Biochemist: One phenylalanine on our target, a bacterial glyoxalase, meets two aromatic rings and a methionine from a 64-residue minibinder.

The target sequence is: MKKVAIILSGCGVYDGAEIHEAVLTMLAVRLAGASYRCFAPDKTQLHVINHLTGQPQPDETRNVLVESARIARGDIQPLSDCHARDFDVCLVPGGFGAAKNLCSFATEGSAMSVDSEVVRVCREFSQADKPLGYACISPAMVAKIHGEGISVTIGNDKETALALENMGAKHVNCEVNDVVLDKAHKVVTTPAYMLATNIEQAWEGIQKWVMQVLALAEKHHTF

The starting binder is: QNLTPAQEAEAERRIKRIAVFYKPMFKYIDRFHGGSPNYDVLMAAAKQMFEDRKQKIVEKVAAQ

Backbone model:
């Protein structure tokens, strides 16, 4: 049974992880017969957003790990406890809060940096030759983590694609129900809500994405 | 705000860099909330966040 690490970035599309993407990722992992464990950074959220109004709440503070626990139903650990040796793959669902809390893309664009624990964990997986998946806006981190020349997608937005290429990635346009695989780095990316207009479109792409990452972790077996 | 031409160019560069985050957010709101009663409120809030961030960039560049 494959073991999956899922990195969450809070709870809610505007200030944390995209809840549909996180839950659909969990569902796809379980439907594939794999297990998962959730992780999130133990740090203050960049923003608190009222999702009914879209308004920032500057007098409120929230913690990324505590909010991610709302999605994980309390079954979550700080990212500092995540080690690639305990898992077969790592998946990073998106949300605009991933660009706020896992890195500084929301405030610095292509000049951004990635959270040091996110870098440590994701590089541990690649150094162990274990695959990773990034969804939605999360592929913006890939070149900063894994190096130049890596093929990724965020869908088809030309300006976002140019920003990823300015950071050293090779952007490949991709439909909502498809994935982009970089075979050499074992990184799979998918647009999710960068393109999806409803949950069933997001599901179709996310299920394919999870299955592709899990397939990269399969060992060749002999008969 | 009285920026030199060099300061204006720097502010414009930084604004272009962060626009790559906000424009996909606007498209998300259009795609997912286009028929929602809250669409106008959500879109106005997102656009105001971008304007506020642009203003912070201008202020930071002016202080350098």
């Amino acid at each position: 049974m494959k073991k999956v690490a899922i990195i969450l970035s809070g709870c809610g599309v505007y200030d944390g992880a995209e809840i549909h993407e996180a839950v659909l990722t969990m569902l796809a992992v379980r439907l594939a017969g794999a297990s998962y464990r959730c992780f999130a950074p133990d740090k203050t959220q960049l923003h608190v957003i009222n999702h009914l109004t879209g308004q920032p709440q500057p007098d409120e503070t929230r913690n990324v790990l505590v909010e991610s626990a709302r999605i994980a139903r309390g079954d979550i650990q700080p990212l500092s406890d995540c080690h690639a040796r305990d898992f077969d793959v790592c998946l990073v669902p998106g949300g605009f809060g991933a660009a706020k809390n896992l890195c500084s893309f929301a405030t610095e664009g292509s000049a951004m940096s990635v959270d040091s624990e996110v870098v440590r964990v994701c590089r541990e997986f690649s150094q162990a030759d274990k695959p990773l998946g990034y969804a939605c806006i999360s592929p913006a981190m890939v070149a900063k983590i894994h190096g130049e020349g890596i093929s990724v997608t965020i869908g088809n937005d030309k300006e976002t694609a140019l920003a990823l290429e300015n950071m050293g990635a090779k952007h490949v346009n991709c439909e909502v129900n498809d994935v982009v695989l970089d075979k050499a780095h074992k990184v799979v990316t998918t647009p999710a809500y960068m393109l999806a207009t409803n949950i069933e479109q997001a599901w179709e792409g996310i299920q394919k994405w999870v299955m592709q990452v899990l397939a990269l972790a399969e060992k060749h077996h002999t008969f | 705000q009285n920026l030199t031409p060099a300061q204006e160019a720097e502010a414009e560069r930084r604004i272009k860099r962060i626009a790559v985050f906000y424009k996909p957010m606007f498209k998300y709101i259009d795609r997912f909330h286009g028929g929602s009663p809250n669409y106008d409120v959500l879109m106005a809030a997102a656009k105001q966040m971008f304007e506020d961030r642009k203003q912070k960039i201008v202020e930071k560049v002016a202080a350098q």

Structural biologist: That is the target's Phe96, which touches Phe21, Met25 and Tyr28 on the binder's first helix. All structures and binding effects here come from computational prediction, not laboratory measurement. Each candidate is compared with the template, the best design so far.

Biochemist: What does Lys23Tyr do? That first-helix lysine forms a salt bridge with the target's Glu159.

Structural biologist: Predicted binding is about the same. Tyrosine only grazes Glu159, suggesting that this bridge contributes little.

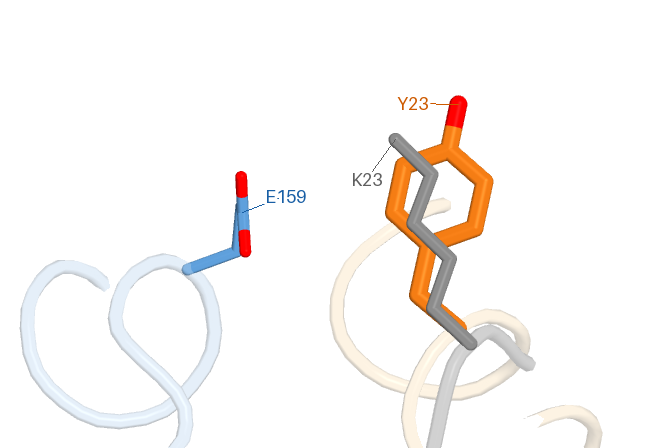
Lys23Tyr is shown beside target Glu159, with the old side chain gray, the new one orange and the target blue. Dashes in these pictures mark polar contacts in a single prediction; the text follows the consensus of the predictions, so the two can differ.

Biochemist: And Ile29Glu, where isoleucine rests against the target's Tyr14?

Structural biologist: It is predicted to weaken binding. Glutamate hydrogen-bonds to Tyr14, but binder Met25 and Tyr28 lose contact with that ring. A charge probably disturbs this hydrophobic cluster.

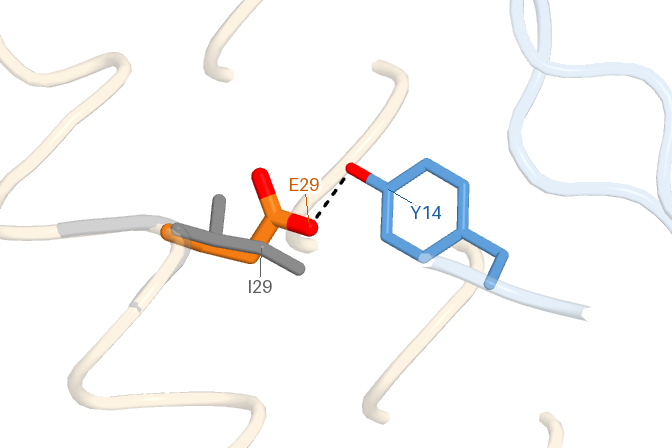
Ile29Glu is shown with target Tyr14.

Biochemist: Binder Lys27 pairs with the target's Asp157. How does Lys27His fare?

Structural biologist: The predicted effect is neutral. Histidine scarcely reaches Asp157, so this salt bridge also seems dispensable.

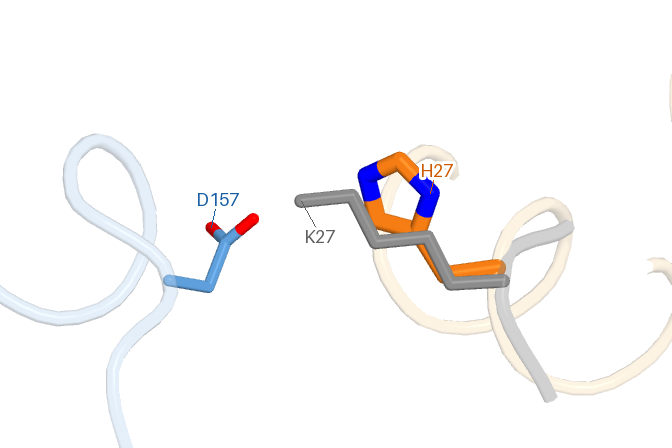
Lys27His appears beside target Asp157.

Biochemist: What about Tyr28His? The tyrosine touches target Val13, Tyr14, Phe96 and Tyr193.

Structural biologist: Modelled binding hardly changes. The smaller ring keeps Phe96 and Tyr193, while binder His33 gains a hydrogen bond to Tyr14, perhaps offsetting the lost packing.

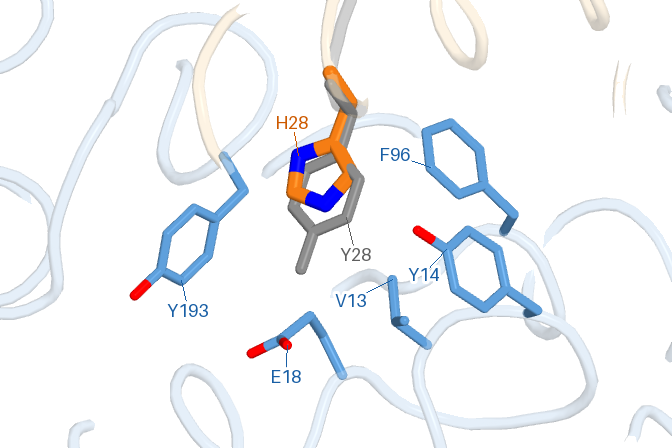
Tyr28His is drawn among target Val13, Tyr14, Phe96 and Tyr193.

Biochemist: On the second helix, Ala45 lies against the target's Gly54 and Gln55. What happens with Ala45Leu?

Structural biologist: That replacement is predicted to destabilize the complex severely. No reliable bound arrangement emerges, so there are no contacts to interpret. Leucine may simply be too bulky to fit against this loop.

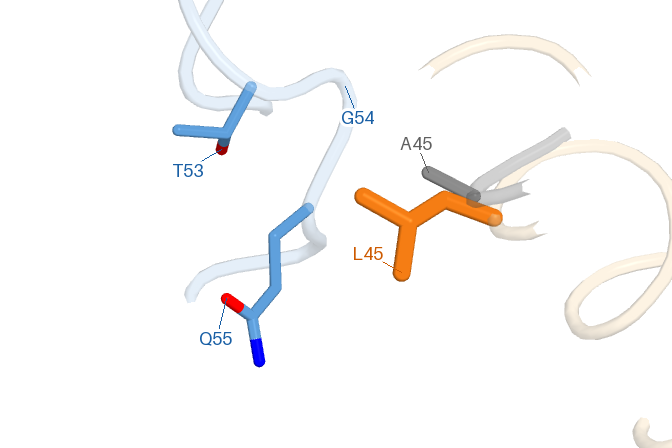
Ala45Leu is shown with target Thr53, Gly54 and Gln55.

Biochemist: Arg17Glu reverses a first-helix charge where arginine touches target Ala111. Does that matter?

Structural biologist: Predicted binding stays level. Glutamate hydrogen-bonds to the side chain and backbone of target Ser110, but binder Ile18 and Val20 each give up some packing, possibly cancelling the gain.

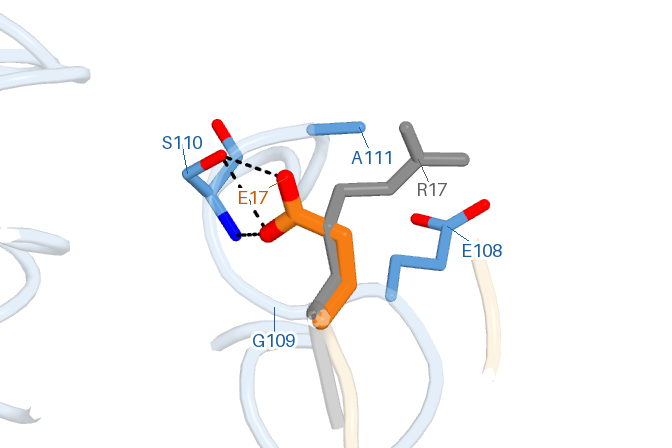
Arg17Glu appears with target Glu108, Gly109, Ser110 and Ala111.

Biochemist: And Tyr22Ile? This first-helix tyrosine only brushes the target's Ala106.

Structural biologist: The predicted effect is negative. Isoleucine makes no lasting target contact, and binder Arg17, Ile18 and Val20 shift or lose contacts. The tyrosine may help position the helix.

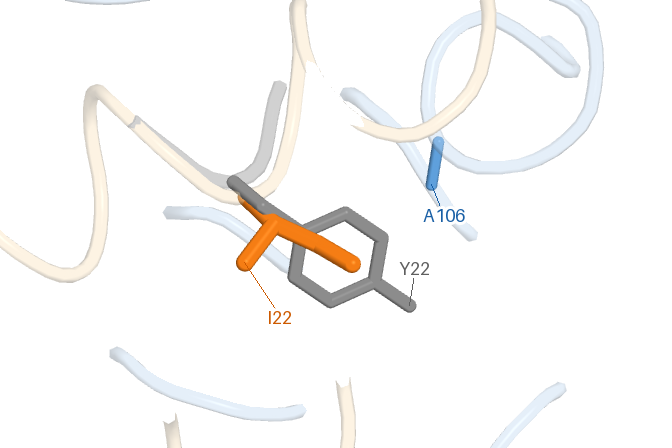
Tyr22Ile is drawn near target Ala106.

Biochemist: The binder's Met49, on the second helix, leans on the target's Ile49 and Pro56. What does Met49Glu do?

Structural biologist: It is predicted to strengthen binding, and this candidate becomes the template. Glutamate lies against target His47 and forms a salt bridge with target Lys100. Pairing with that positive charge probably outweighs the hydrophobic contact given up.

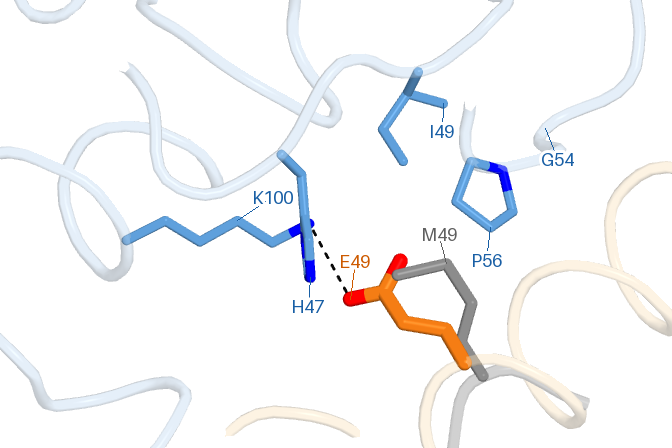
Met49Glu is shown among target His47, Ile49, Pro56 and Lys100.

Biochemist: What about Lys23Arg, at the lysine that pairs with target Glu159?

Structural biologist: There is no appreciable predicted change. Arginine bridges to both Asp157 and Glu159 on the target, yet neither adding nor removing bridges here seems to matter, perhaps because water competes for these charges.

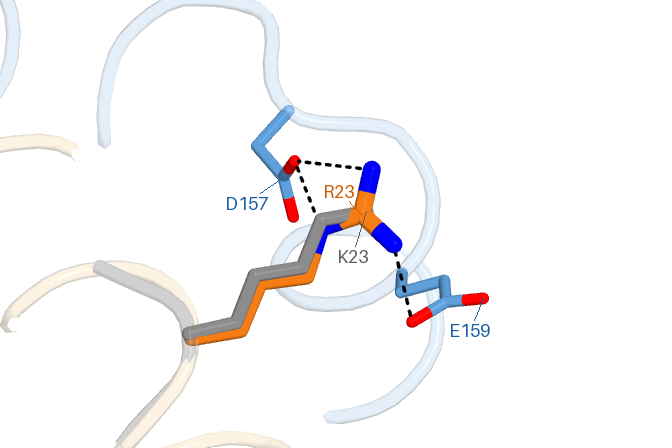
Lys23Arg appears with target Asp157 and Glu159.

Biochemist: Binder Phe21 nestles among target Phe96, Ala99, Lys100, Phe105 and Ala106. How does Phe21Tyr fare?

Structural biologist: It is predicted to destabilize the complex. The hydroxyl hydrogen-bonds to the Phe96 backbone, but the ring loses Lys100, and binder Glu49 loses its packing against target His47. This largely nonpolar pocket probably accommodates the extra polar group poorly.

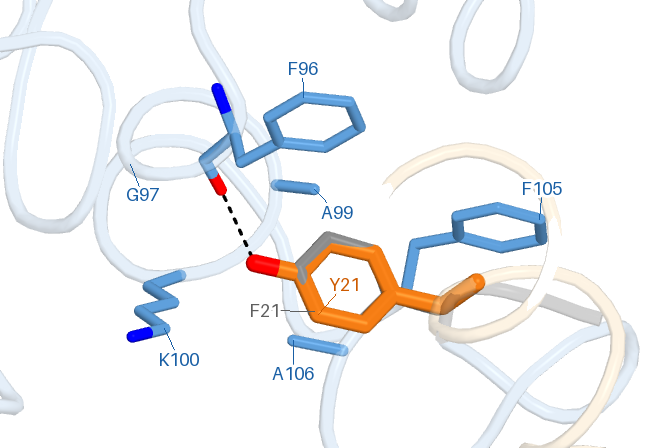
Phe21Tyr is drawn among target Phe96, Ala99, Lys100, Phe105 and Ala106.

Biochemist: And Ala45Ser, at the alanine against target Gly54 and Gln55?

Structural biologist: The predicted effect is negligible. Serine keeps those contacts and adds a hydrogen bond to the backbone of target Thr53. Taken with leucine, this suggests that size matters more than polarity here.

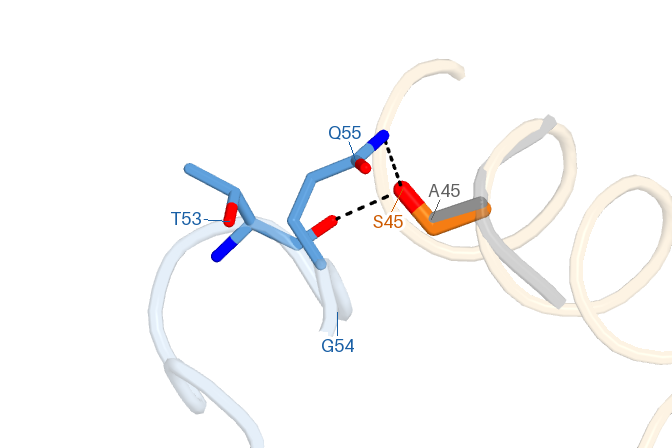
Ala45Ser is shown beside target Thr53, Gly54 and Gln55.

Biochemist: What does Tyr22Val do, given the tyrosine's faint contact with target Ala106?

Structural biologist: It is predicted to weaken binding greatly. Valine has no persistent target contact, while binder Ile18, Val20 and Ile29 lose packing against target Glu108, Thr160 and Tyr14, respectively. Such scattered losses suggest that the helix sits differently without the ring.

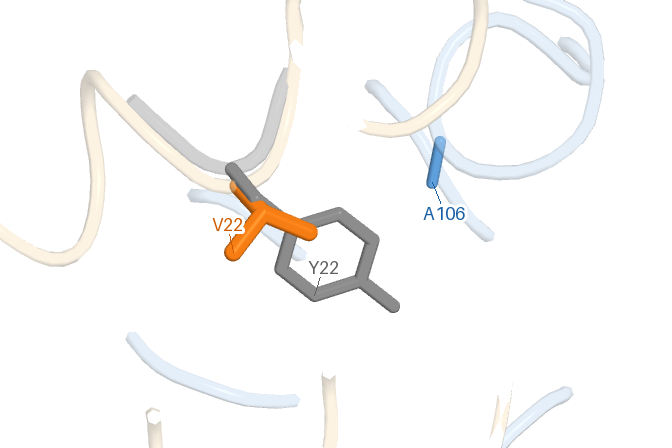
Tyr22Val appears near target Ala106.

Biochemist: In the template, first-helix Phe32 touches target Tyr193, Ala196 and Thr197. What about Phe32Met?

Structural biologist: The predicted effect is positive, so Met32 joins Glu49 in the template. Methionine keeps Tyr193 and Thr197 and loses Ala196. Its flexible chain may fit this loop more comfortably, though the contacts alone don't explain the gain.

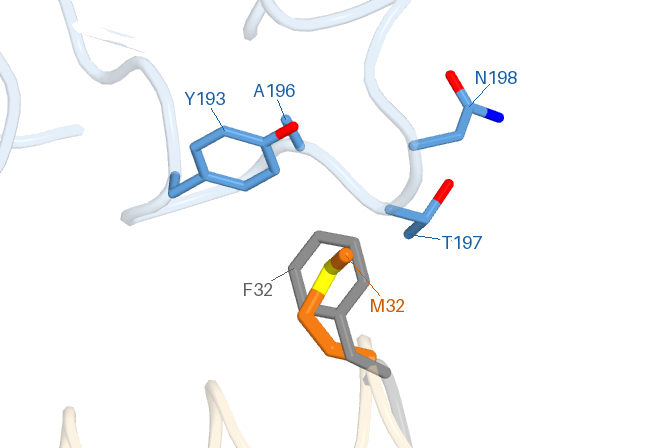
Phe32Met is drawn with target Tyr193, Ala196 and Thr197.

Biochemist: And Glu49Asn, where glutamate touches target His47 and pairs with Lys100?

Structural biologist: This candidate is predicted to weaken binding. Asparagine hydrogen-bonds to the backbone of target Gly54 and touches Pro56, but the salt bridge is gone. As methionine also trails glutamate, the negative charge is probably what counts.

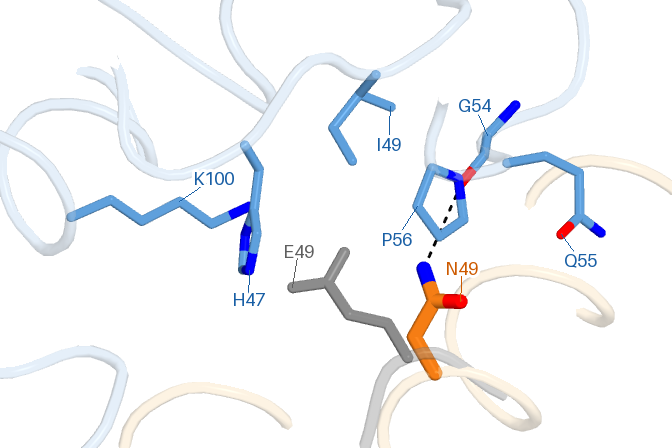
Glu49Asn is shown among target His47, Gly54, Pro56 and Lys100.

Biochemist: The binder's Arg53, on the second helix, rests on target Thr107. How does Arg53Leu fare?

Structural biologist: Computed binding is essentially unchanged. Leucine rests on Thr107 too, so that contact apparently needs no charge.

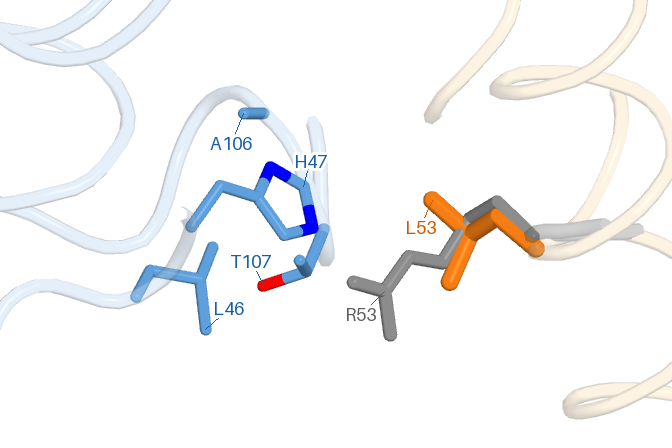
Arg53Leu appears with target Leu46, His47, Ala106 and Thr107.

Biochemist: What happens with Tyr22Ser, at the tyrosine skimming target Ala106?

Structural biologist: The predicted effect is strongly negative. Serine has no stable hold on the target, and binder Glu49 loses contact with target His47. Isoleucine, valine and serine all fall short, so the large ring may support the binder's own structure, although the interface contacts can't establish that.

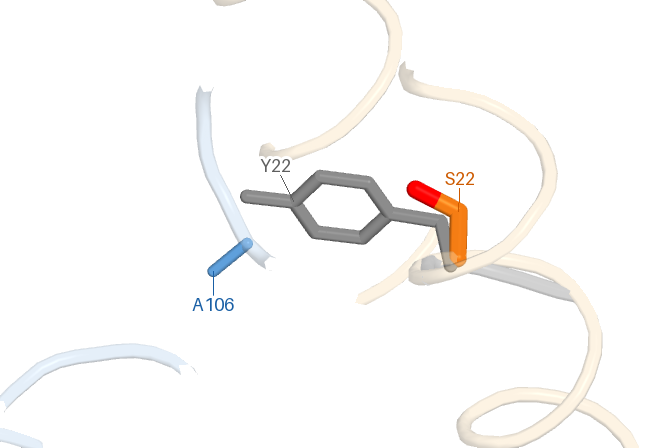
Tyr22Ser is drawn near target Ala106.

Biochemist: And Pro24Ala? The proline sits within the first helix, against the target's Met194.

Structural biologist: It is predicted to stabilize the complex, and the template takes it up. Alanine only grazes target Phe96, Thr160 and Met194, while binder Val20 trades target Ala163 for Glu159. The benefit may lie in the backbone, since alanine can donate the helical hydrogen bond that proline cannot.

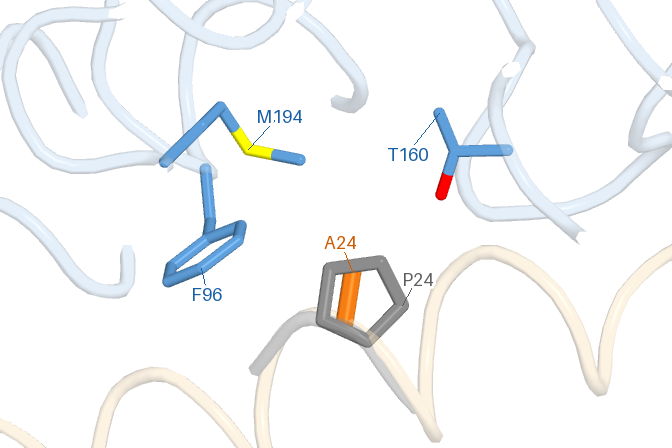
Pro24Ala is shown with target Phe96, Thr160 and Met194.

Biochemist: Which design comes out best overall?

Structural biologist: The one carrying Pro24Ala/Phe32Met/Met49Glu, a combination predicted to strengthen binding greatly over the start, with a confidently modelled interface.

Its sequence is: QNLTPAQEAEAERRIKRIAVFYKAMFKYIDRMHGGSPNYDVLMAAAKQEFEDRKQKIVEKVAAQ

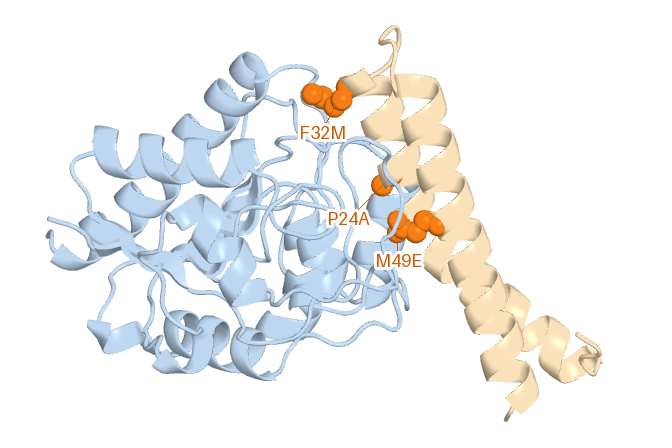
The whole final complex shows the target in pale blue and the binder in pale orange, with the Pro24Ala/Phe32Met/Met49Glu side chains as orange spheres.

Biochemist: So what does this target want from a binder?

Structural biologist: The predictions favor a hydrophobic face on the first helix: Phe21 in the pocket beside target Phe96, Met25 and Ile29 against target Tyr14, and methionine at 32 against target Tyr193 and Thr197. They prefer alanine to proline at binder position 24 and keep tyrosine at 22, although neither touches the target much. On the second helix, they favor a small side chain at 45 and a negative charge at 49 to meet target Lys100.

Binder positions 17, 23, 27, 28 and 53 tolerate the replacements tried, without predicted gain. The changes to avoid, by these predictions, are a hydroxyl on the ring at 21, a smaller nonaromatic residue at 22, a negative charge at 29, bulk at 45 and loss of the charge at 49. An added hydrogen bond is no assurance of better predicted binding, especially when it costs existing packing.